The target was the ribonuclease P protein component from Actinomycetota: MIDSIRYRWEFAQLRSDGQYRRSGPIGLRWIRDGELPAPRVAFAIGKGVGNAVQRNRIRRRLRELLRSFDQHEQIVPGRYLFIVSQQATTSSFDDLRTHLSRLIGSE

The starting binder was this nanobody, numbered sequentially along its chain: EVQLVESGGGLVQTGGSLRLSCTASGSISSFSSMGWYRQVPGTQYELVAGIISGGNIIYEDSVKGRFTISRDNAKNTLYLQMNSLKPEDTGMYYCAGYKASTNTLSWGQGTQVTVSS

Here is the predicted structure of the unmutated complex.
């Protein structure tokens, strides 16, 4: 199960303190939290990324991929803010899967 | 491994005050951010007050003007001064610190605050 980040303090902490990673058109700020019952995620998709249709499409595709990773227990409990650039709107589903896998994978 | 221990909870009447303390077993300055959280049984925990990197302070709207968070690095202690307490403030209060070097949150065991009407 994947939950959503809701509160201003969660976003503030992630933007200030969260560990940063990037893979292609997707950035990530995240904080590990083993006390969470499920990963909490949010997407920062600015208006410069595309129109409302394009932004909703990329959000939906990324959520679908994250659900798939979670079903295989591949996401460590924590808070994840995904920062989406314009190039993500022209990326294939397989390219997005590869980028997300790199971002949530431990190393 | 830094351990956090809360104290100062208890039973207090509406309008009263309590001061919570959170003492660390190691250097509190190793945390890039720290905060107080509360939980009513059967719910998710929520931030009450936090100090994030750079010293900025965040309060939940319902406690603004009544609660004050502070940190004393020399005493390895985080404080929460709670004034004008209401029955809605009843809950288990937890201290937590984020350590950027390990990307981990460290949590205390909690201290109970009960506000009677």
């Amino acid at each position: 199960m994947i939950d959503s980040i809701r509160y201003r303090w969660e976003f503030a902490q992630l933007r200030s303190d969260g560990q940063y990673r990037r893979s292609g058109p997707i950035g990530l700020r995240w904080i590990r939290d083993g006390e969470l019952p499920a990963p909490r995620v949010a997407f920062a998709i600015g208006k410069g990324v595309g129109n409302a249709v394009q932004r909703n499409r990329i959000r939906r595709r990324l959520r679908e991929l994250l659900r798939s990773f979670d079903q295989h227990e591949q996401i460590v409990p924590g808070r994840y803010l995904f920062i989406v650039s314009q190039q993500a709107t022209t990326s294939s589903f397989d390219d997005l899967r590869t980028h997300l896998s790199r971002l949530i994978g431990s190393e | 491994e830094v351990q956090l221990v809360e104290s100062g909870g208890g039973l207090v009447q509406t309008g009263g005050s309590l001061r919570l303390s959170c003492t660390a077993s190691g250097s509190i300055s190793s945390f890039s951010s720290m905060g107080w959280y509360r939980q009513v049984p059967g719910t998710q925990y929520e931030l009450v007050a936090g100090i994030i990197s750079g010293g900025n302070i965040i309060y939940e709207d319902s406690v603004k003007g009544r609660f004050t968070i502070s940190r004393d690095n020399a005493k390895n202690t985080l404080y929460l001064q709670m004034n004008s307490l209401k029955p809605e403030d009843t809950g288990m209060y937890y201290c937590a610190g984020y350590k950027a070097s390990t990307n981990t949150l460290s949590w205390g065991q909690g201290t109970q605050v009960t506000v009677s009407s």

Every structure and effect here came from a model's prediction and its rating of the interface, not from measurement.

## Variant 1

Due to Ile52→Lys + Thr104→Glu in the binder, the predicted interaction was badly undermined. In the parent sequence, meaning the best design so far, Ile52 in the CDR2 loop had grazed the target's Ala12, Ser16 and Asp17, and Thr104 in CDR3 had grazed the target's Arg32. The new charges looked complementary on paper, yet the variant could not be placed with confidence, and it was dropped.

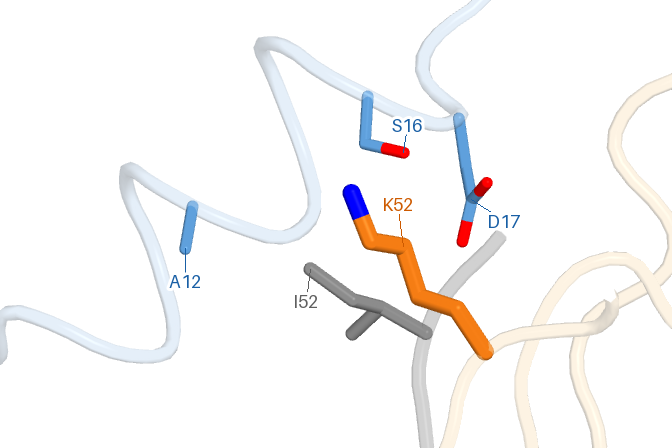
Ile52→Lys laid onto the parent's pose near target Ala12, Ser16 and Asp17, with the old side chain gray, the new one orange and target residues blue. Only one of the repeated predictions is pictured each time, with dashes for its possible hydrogen bonds; the description keeps to bonds found in a majority of the models.

## Variant 2

Now, when it came to Ile52→Leu + Asn103→Asp, predicted binding got much worse. Asn103 in CDR3 had rested against the target's Gln19 and Ile31. A negative charge there may have been costly to shield from water, but with no reliable complex and two mutations at once, the cause stayed open.

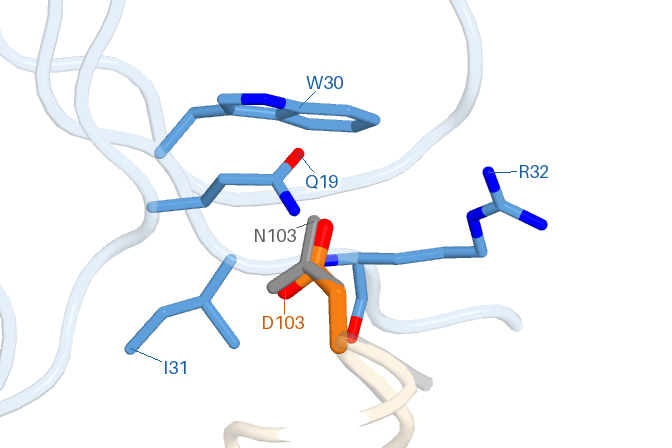
Asn103→Asp laid onto the parent's pose, beside target Gln19, Trp30, Ile31 and Arg32.

## Variant 3

The modelled interface after Ser33→Gln + Ile58→Leu was plausibly far less stable. Ser33 in CDR1 had hydrogen-bonded to the target's Gln13 and Asp17, while Ile58 in CDR2 had leaned on the target's Trp9. No dependable arrangement emerged. Perhaps glutamine was too long for the serine's place, or leucine's different branching suited the tryptophan less.

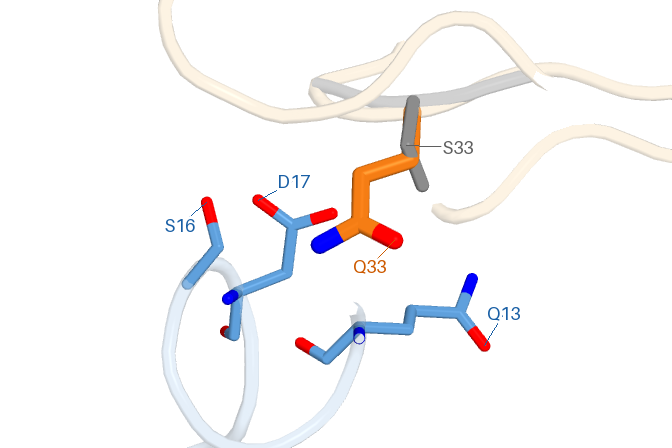
Ser33→Gln laid onto the parent's pose, beside target Gln13, Ser16 and Asp17.

## Variant 4

Ser32→Lys + Gly54→Asn, the prediction suggested, rendered the binder far more potent at binding than the parent sequence. Lys32 in CDR1 brushed the target's Ser16 and Asp17, where serine had brushed only Asp17, and Asn54 in CDR2 made no lasting contact, like the glycine before it.

The new hydrogen bonds appeared over in CDR3, from Tyr98 to the target backbone at Gly18, and from Asn103 to the target backbone at Gln19 and Trp30. A positive charge near Asp17 may have helped seat the whole binder, though neither mutation was tested alone. Both were carried forward.

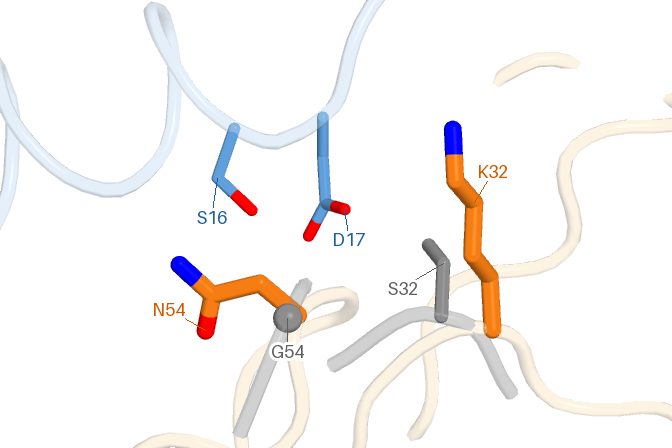
Ser32→Lys + Gly54→Asn, with target Ser16 and Asp17.

## Variant 5

The Tyr98→Arg + Asn103→Ser variant was expected to show much weaker binding than the new parent sequence. It replaced the very side chains that had just gained bonds to the target backbone, and removed a ring that had lain against the target's Asp17, Gly18 and Ile31. Serine may have been too short to stand in for asparagine, but the complex was too uncertain to tell.

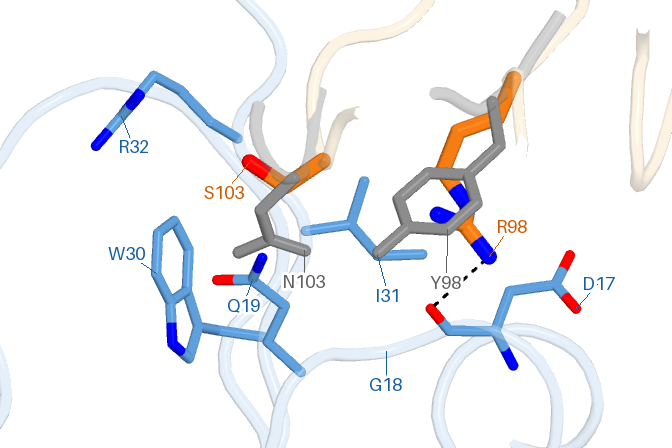
Tyr98→Arg + Asn103→Ser, with target Asp17 to Gln19 and Trp30 to Arg32.

## Variant 6

Carrying Ser33→Asn + Ser53→Thr, the binder was predicted to bind far worse than the parent sequence. Asn33 kept the hydrogen bond to the target's Asp17, while Thr53 in CDR2 lost a faint contact with the target's Ser16. Farther off, the binder's framework Tyr45 left the target's Asp33, Leu36 and Arg79, and its backbone bonded to Trp9 instead. Apparently, even slightly larger side chains could shift how the nanobody sat.

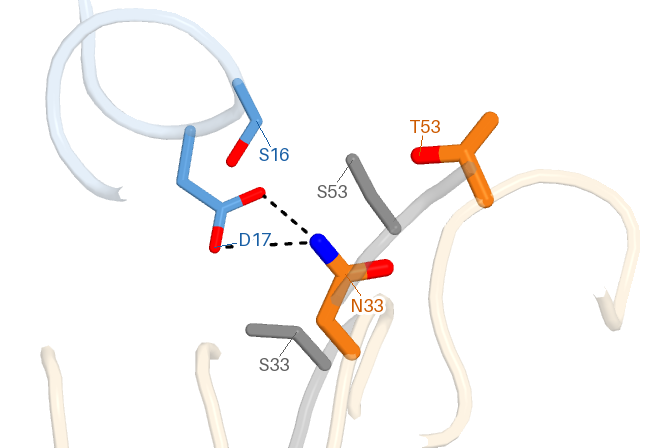
Ser33→Asn + Ser53→Thr, with target Ser16 and Asp17.

## Variant 7

Due to Ile52→Leu + Tyr98→Val, the predicted interaction was greatly reinforced. Where Ile52 had only skimmed the target's Ser16, Leu52 settled against Trp9 and Ala12, natural nonpolar partners on the target's helix. Val98 gave up the tyrosine's bond to the target's Gly18, but kept contact with Asp17 and Ile31 and added Gln13.

The binder's Ser33 also gained contact with Trp9 and a hydrogen bond to Gln13, and its Lys32 closed in on Asp17, although some framework contacts went. My reading was that a smaller residue at 98 let the loops fit the helix more closely. Leu52 had also been in the unsuccessful variant 2, so its company evidently mattered. Both mutations joined the parent sequence.

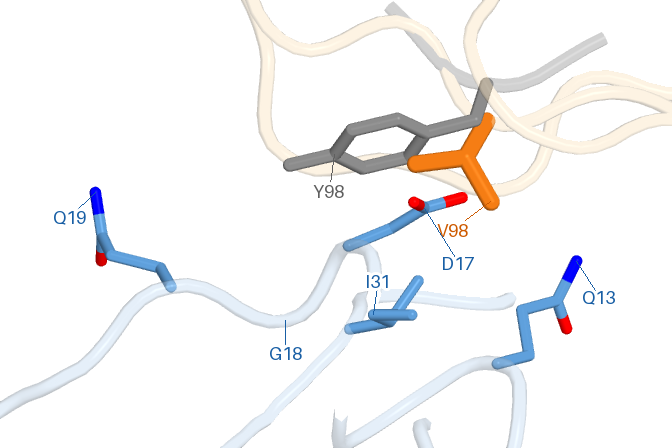
Tyr98→Val, with target Gln13, Asp17, Gly18, Gln19 and Ile31.

## Variant 8

When it came to Ser33→Asn + Val98→Tyr, computed binding got much worse. Asn33 still bonded to the target's Asp17 but lacked the serine's contacts with Trp9 and Gln13, and Tyr98 exchanged the target's Gln13 for Gly18. The binder's Leu52 slid from Trp9 to Ser16, as though the added bulk had disturbed the fit along the helix.

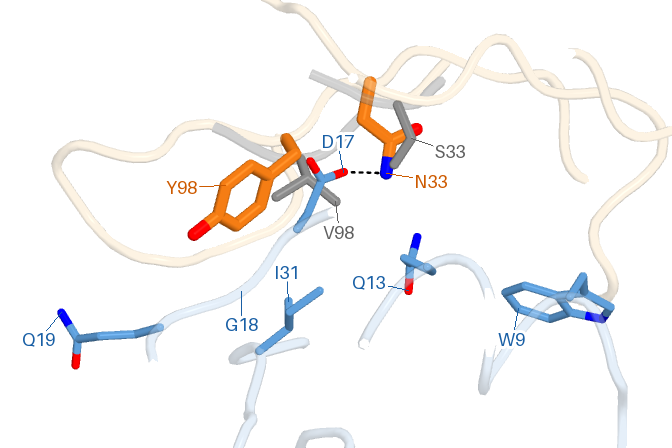
Ser33→Asn + Val98→Tyr, with target Trp9, Gln13, Asp17, Gly18 and Ile31.

## Variant 9

After Ser33→Gln + Met34→Phe, the modelled interface was plausibly less stable. Gln33 lay against the target's Asp17 without the serine's hydrogen bonds, and Phe34 in CDR1 lost methionine's light touch on the target's Trp9. The binder's Tyr37 and Leu52 also let go of Trp9, which again suggested that position 33 had little room to spare.

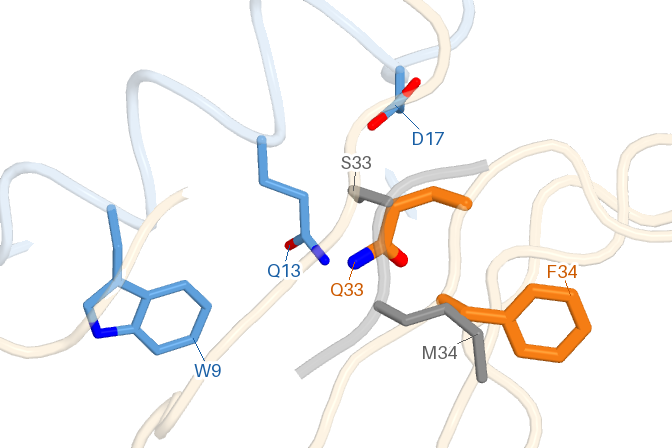
Ser33→Gln + Met34→Phe, with target Trp9, Gln13 and Asp17.

## Variant 10

Ile51→Lys + Ser53→Asp left the binder, by prediction, about as potent at binding as the parent sequence. In CDR2, Lys51 lost a marginal contact with the target's Trp9. Asp53 used its backbone to hydrogen-bond to the target's Ser16 and Asp17, but brought its negative charge close to that same aspartate, and the binder's Ser33 lost some of its contacts. Gains and losses may have cancelled, and the parent sequence was kept.

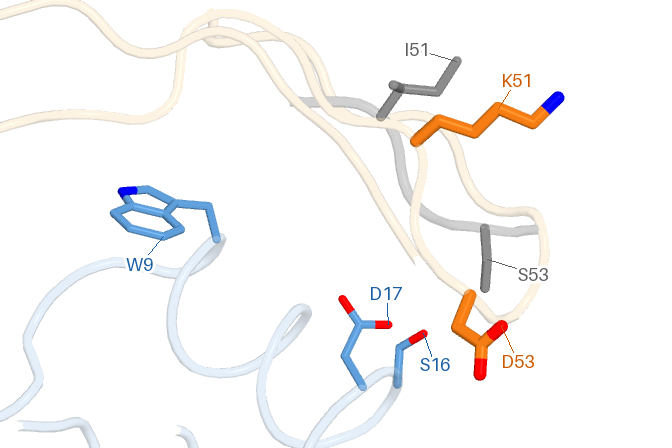
Ile51→Lys + Ser53→Asp, with target Trp9, Ser16 and Asp17.

## Variant 11

The Val98→Tyr + Asn103→Tyr variant was expected to show far weaker binding than the parent sequence. Val98 had fitted against the target's Gln13, Asp17 and Ile31, and the Asn103 amide had bonded to the target backbone at Gln19 and Trp30. Two large rings may have crowded this region, though there was no trustworthy structure to confirm it.

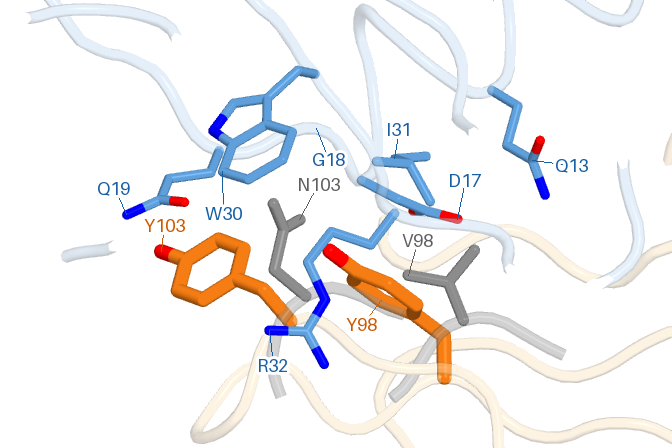
Val98→Tyr + Asn103→Tyr, with target Gln13, Asp17 to Gln19 and Trp30 to Arg32.

## Variant 12

Carrying Ser33→Arg + Asn103→His, the binder was computed to bind much worse than the parent sequence. Its position on the target became uncertain. Arginine could in principle have paired with the target's Asp17, but the little serine had already bonded there, and histidine probably could not copy asparagine's bonds to the target backbone.

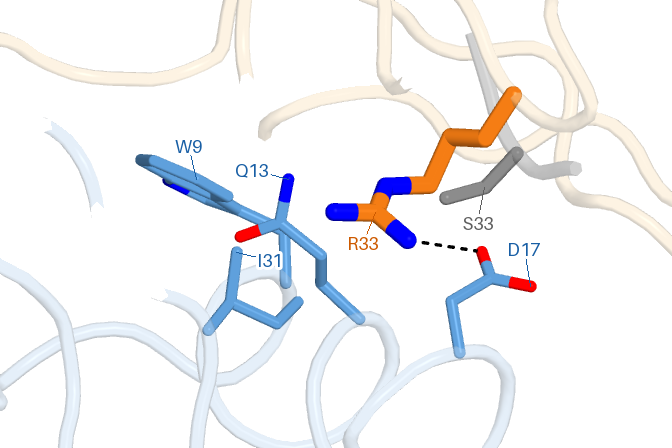
Ser33→Arg, with target Trp9, Gln13, Asp17 and Ile31.

## Variant 13

Due to Phe31→Leu + Val98→Tyr, the predicted interaction was severely undermined. Binder position 31, in CDR1, made no stable contact with either side chain, so suspicion fell on Tyr98, which kept the target's Asp17 and Ile31 but lost Gln13. Further along CDR3, Asn103 and Leu105 lost hydrogen bonds to the target backbone. The ring may have pushed the loop out of place, although an indirect effect of Leu31 remained possible.

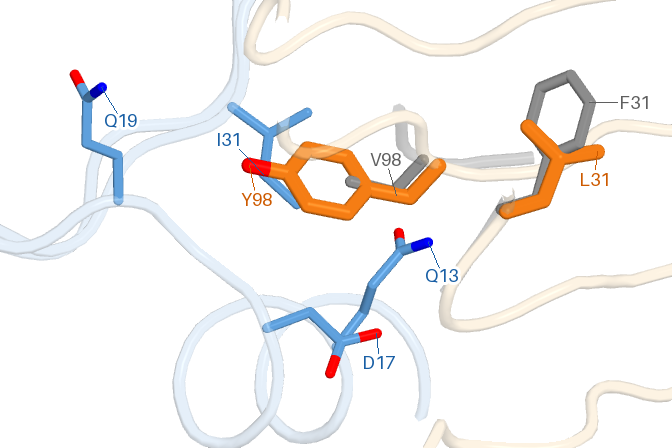
Phe31→Leu + Val98→Tyr, with target Gln13, Asp17, Gln19 and Ile31.

## Variant 14

Now, with Ser33→Val + Leu52→Lys, predicted binding got far worse. No convincing complex formed, so I could only reason from what was removed. Valine had no hydroxyl to offer the target's Gln13 and Asp17, and lysine put a charge where leucine had covered the target's nonpolar Trp9 and Ala12.

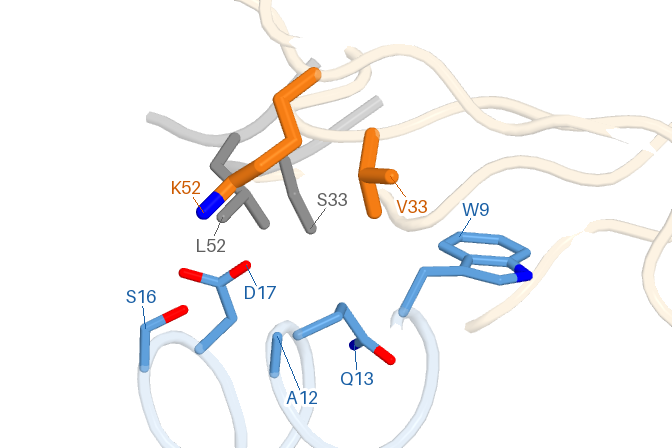
Ser33→Val + Leu52→Lys, with target Trp9, Ala12, Gln13, Ser16 and Asp17.

## Variant 15

The modelled interface after Ser33→Tyr + Leu52→Phe was plausibly less stable. The binder docked differently, with Tyr33 on the target's Val76 and Pro77, and Phe52 on its Glu73, Ile75 and Val76. Both positions had left the helix around Trp9, presumably because the pair of rings did not fit there.

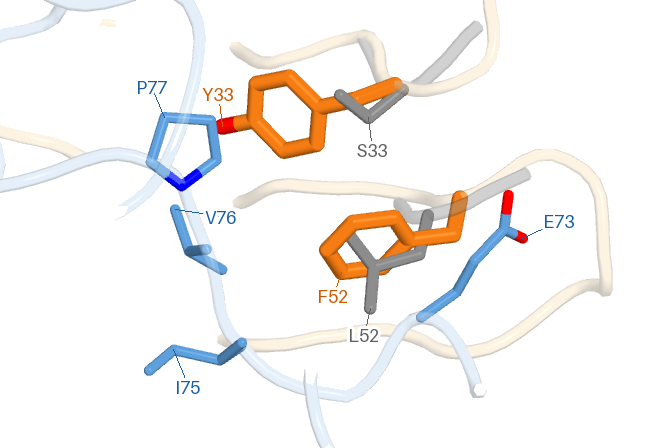
Ser33→Tyr + Leu52→Phe, with the old binder laid onto the new pose beside target Glu73, Ile75, Val76 and Pro77.

## Variant 16

Val98→Tyr + Thr104→Phe appeared, in the prediction, to render the binder much less potent at binding than the parent sequence. Phe104 kept threonine's contact with the target's Arg32 and reached Gly34 too. But Tyr98 again lost the target's Gln13, the binder's Ser33 came off Trp9, and its Thr102 lost a backbone bond to Arg32. The extra surface seemingly did not repay those losses.

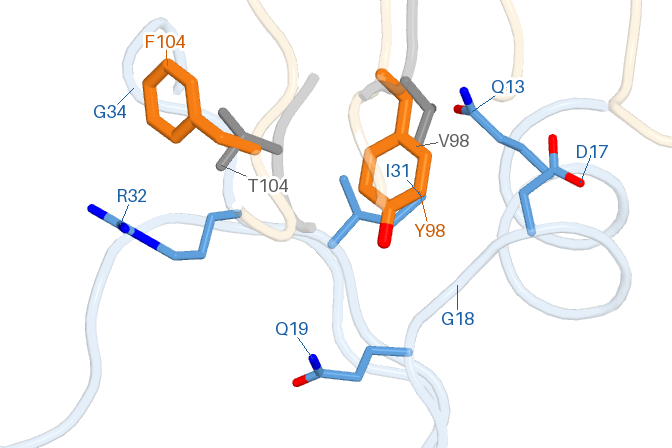
Val98→Tyr + Thr104→Phe, with target Gln13, Asp17, Ile31, Arg32 and Gly34.

## Variant 17

The Asn103→Arg + Leu105→Tyr variant was expected to show weaker binding than the parent sequence. Arg103 bonded to the target backbone at Asp17 and Gly18 instead of Gln19 and Trp30. Tyr105 kept leucine's contacts with the target's Arg32 and Asp33, and added Ile31 and a hydrogen bond to Gln13. Meanwhile the binder's Ser33, Tyr37 and Leu52 all lost their hold on the target's Trp9, which may have outweighed those gains.

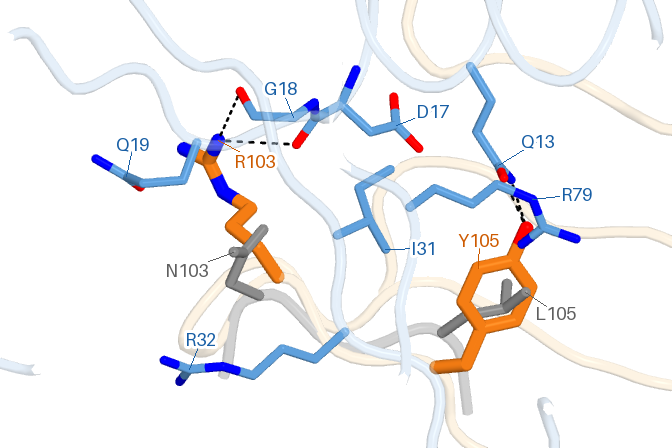
Asn103→Arg + Leu105→Tyr, with target Gln13, Asp17 to Gln19, Ile31 and Arg32.

## What the predictions favored

The best design carried Ser32→Lys + Ile52→Leu + Gly54→Asn + Tyr98→Val. Its modelled interface was confident, and it was predicted to bind far better than the starting nanobody.

Its sequence was: EVQLVESGGGLVQTGGSLRLSCTASGSISSFKSMGWYRQVPGTQYELVAGILSNGNIIYEDSVKGRFTISRDNAKNTLYLQMNSLKPEDTGMYYCAGVKASTNTLSWGQGTQVTVSS

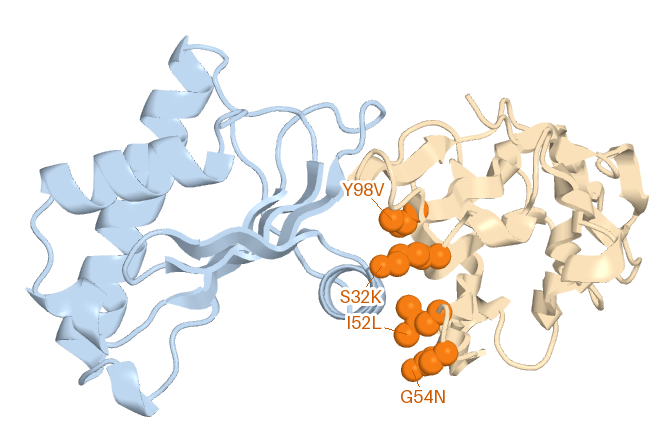
The whole final complex, with the target pale blue, the binder pale orange and the side chains that differ from the start as orange spheres.

So what did this target want? First, the predictions favored a close fit to its helix from Trp9 to Asp17. The binder's Leu47, Leu52 and Ile58 gave Trp9 nonpolar company, and its Tyr37 supplied a hydrogen bond. A small hydroxyl side chain at binder position 33 served the target's Gln13 and Asp17, alongside a compact valine at 98 and a positive lysine at 32. Since mutations always came in pairs, each individual preference remained an inference.

Second, they favored a CDR3 lying along the target from Trp30 to Asp33. The amide of the binder's Asn103 bonded to the target backbone at Gln19 and Trp30, the backbones of binder residues 102, 103 and 105 held the target's Arg32, and the binder's framework Trp107 met the target's Asp33 and Glu35.

What they disfavored was mostly bulk at these sites. Every variant that replaced the binder's Ser33 or Asn103, restored tyrosine at 98, or put lysine at 52 fared worse. Extra contacts elsewhere did not help when they came at the expense of the target's Trp9.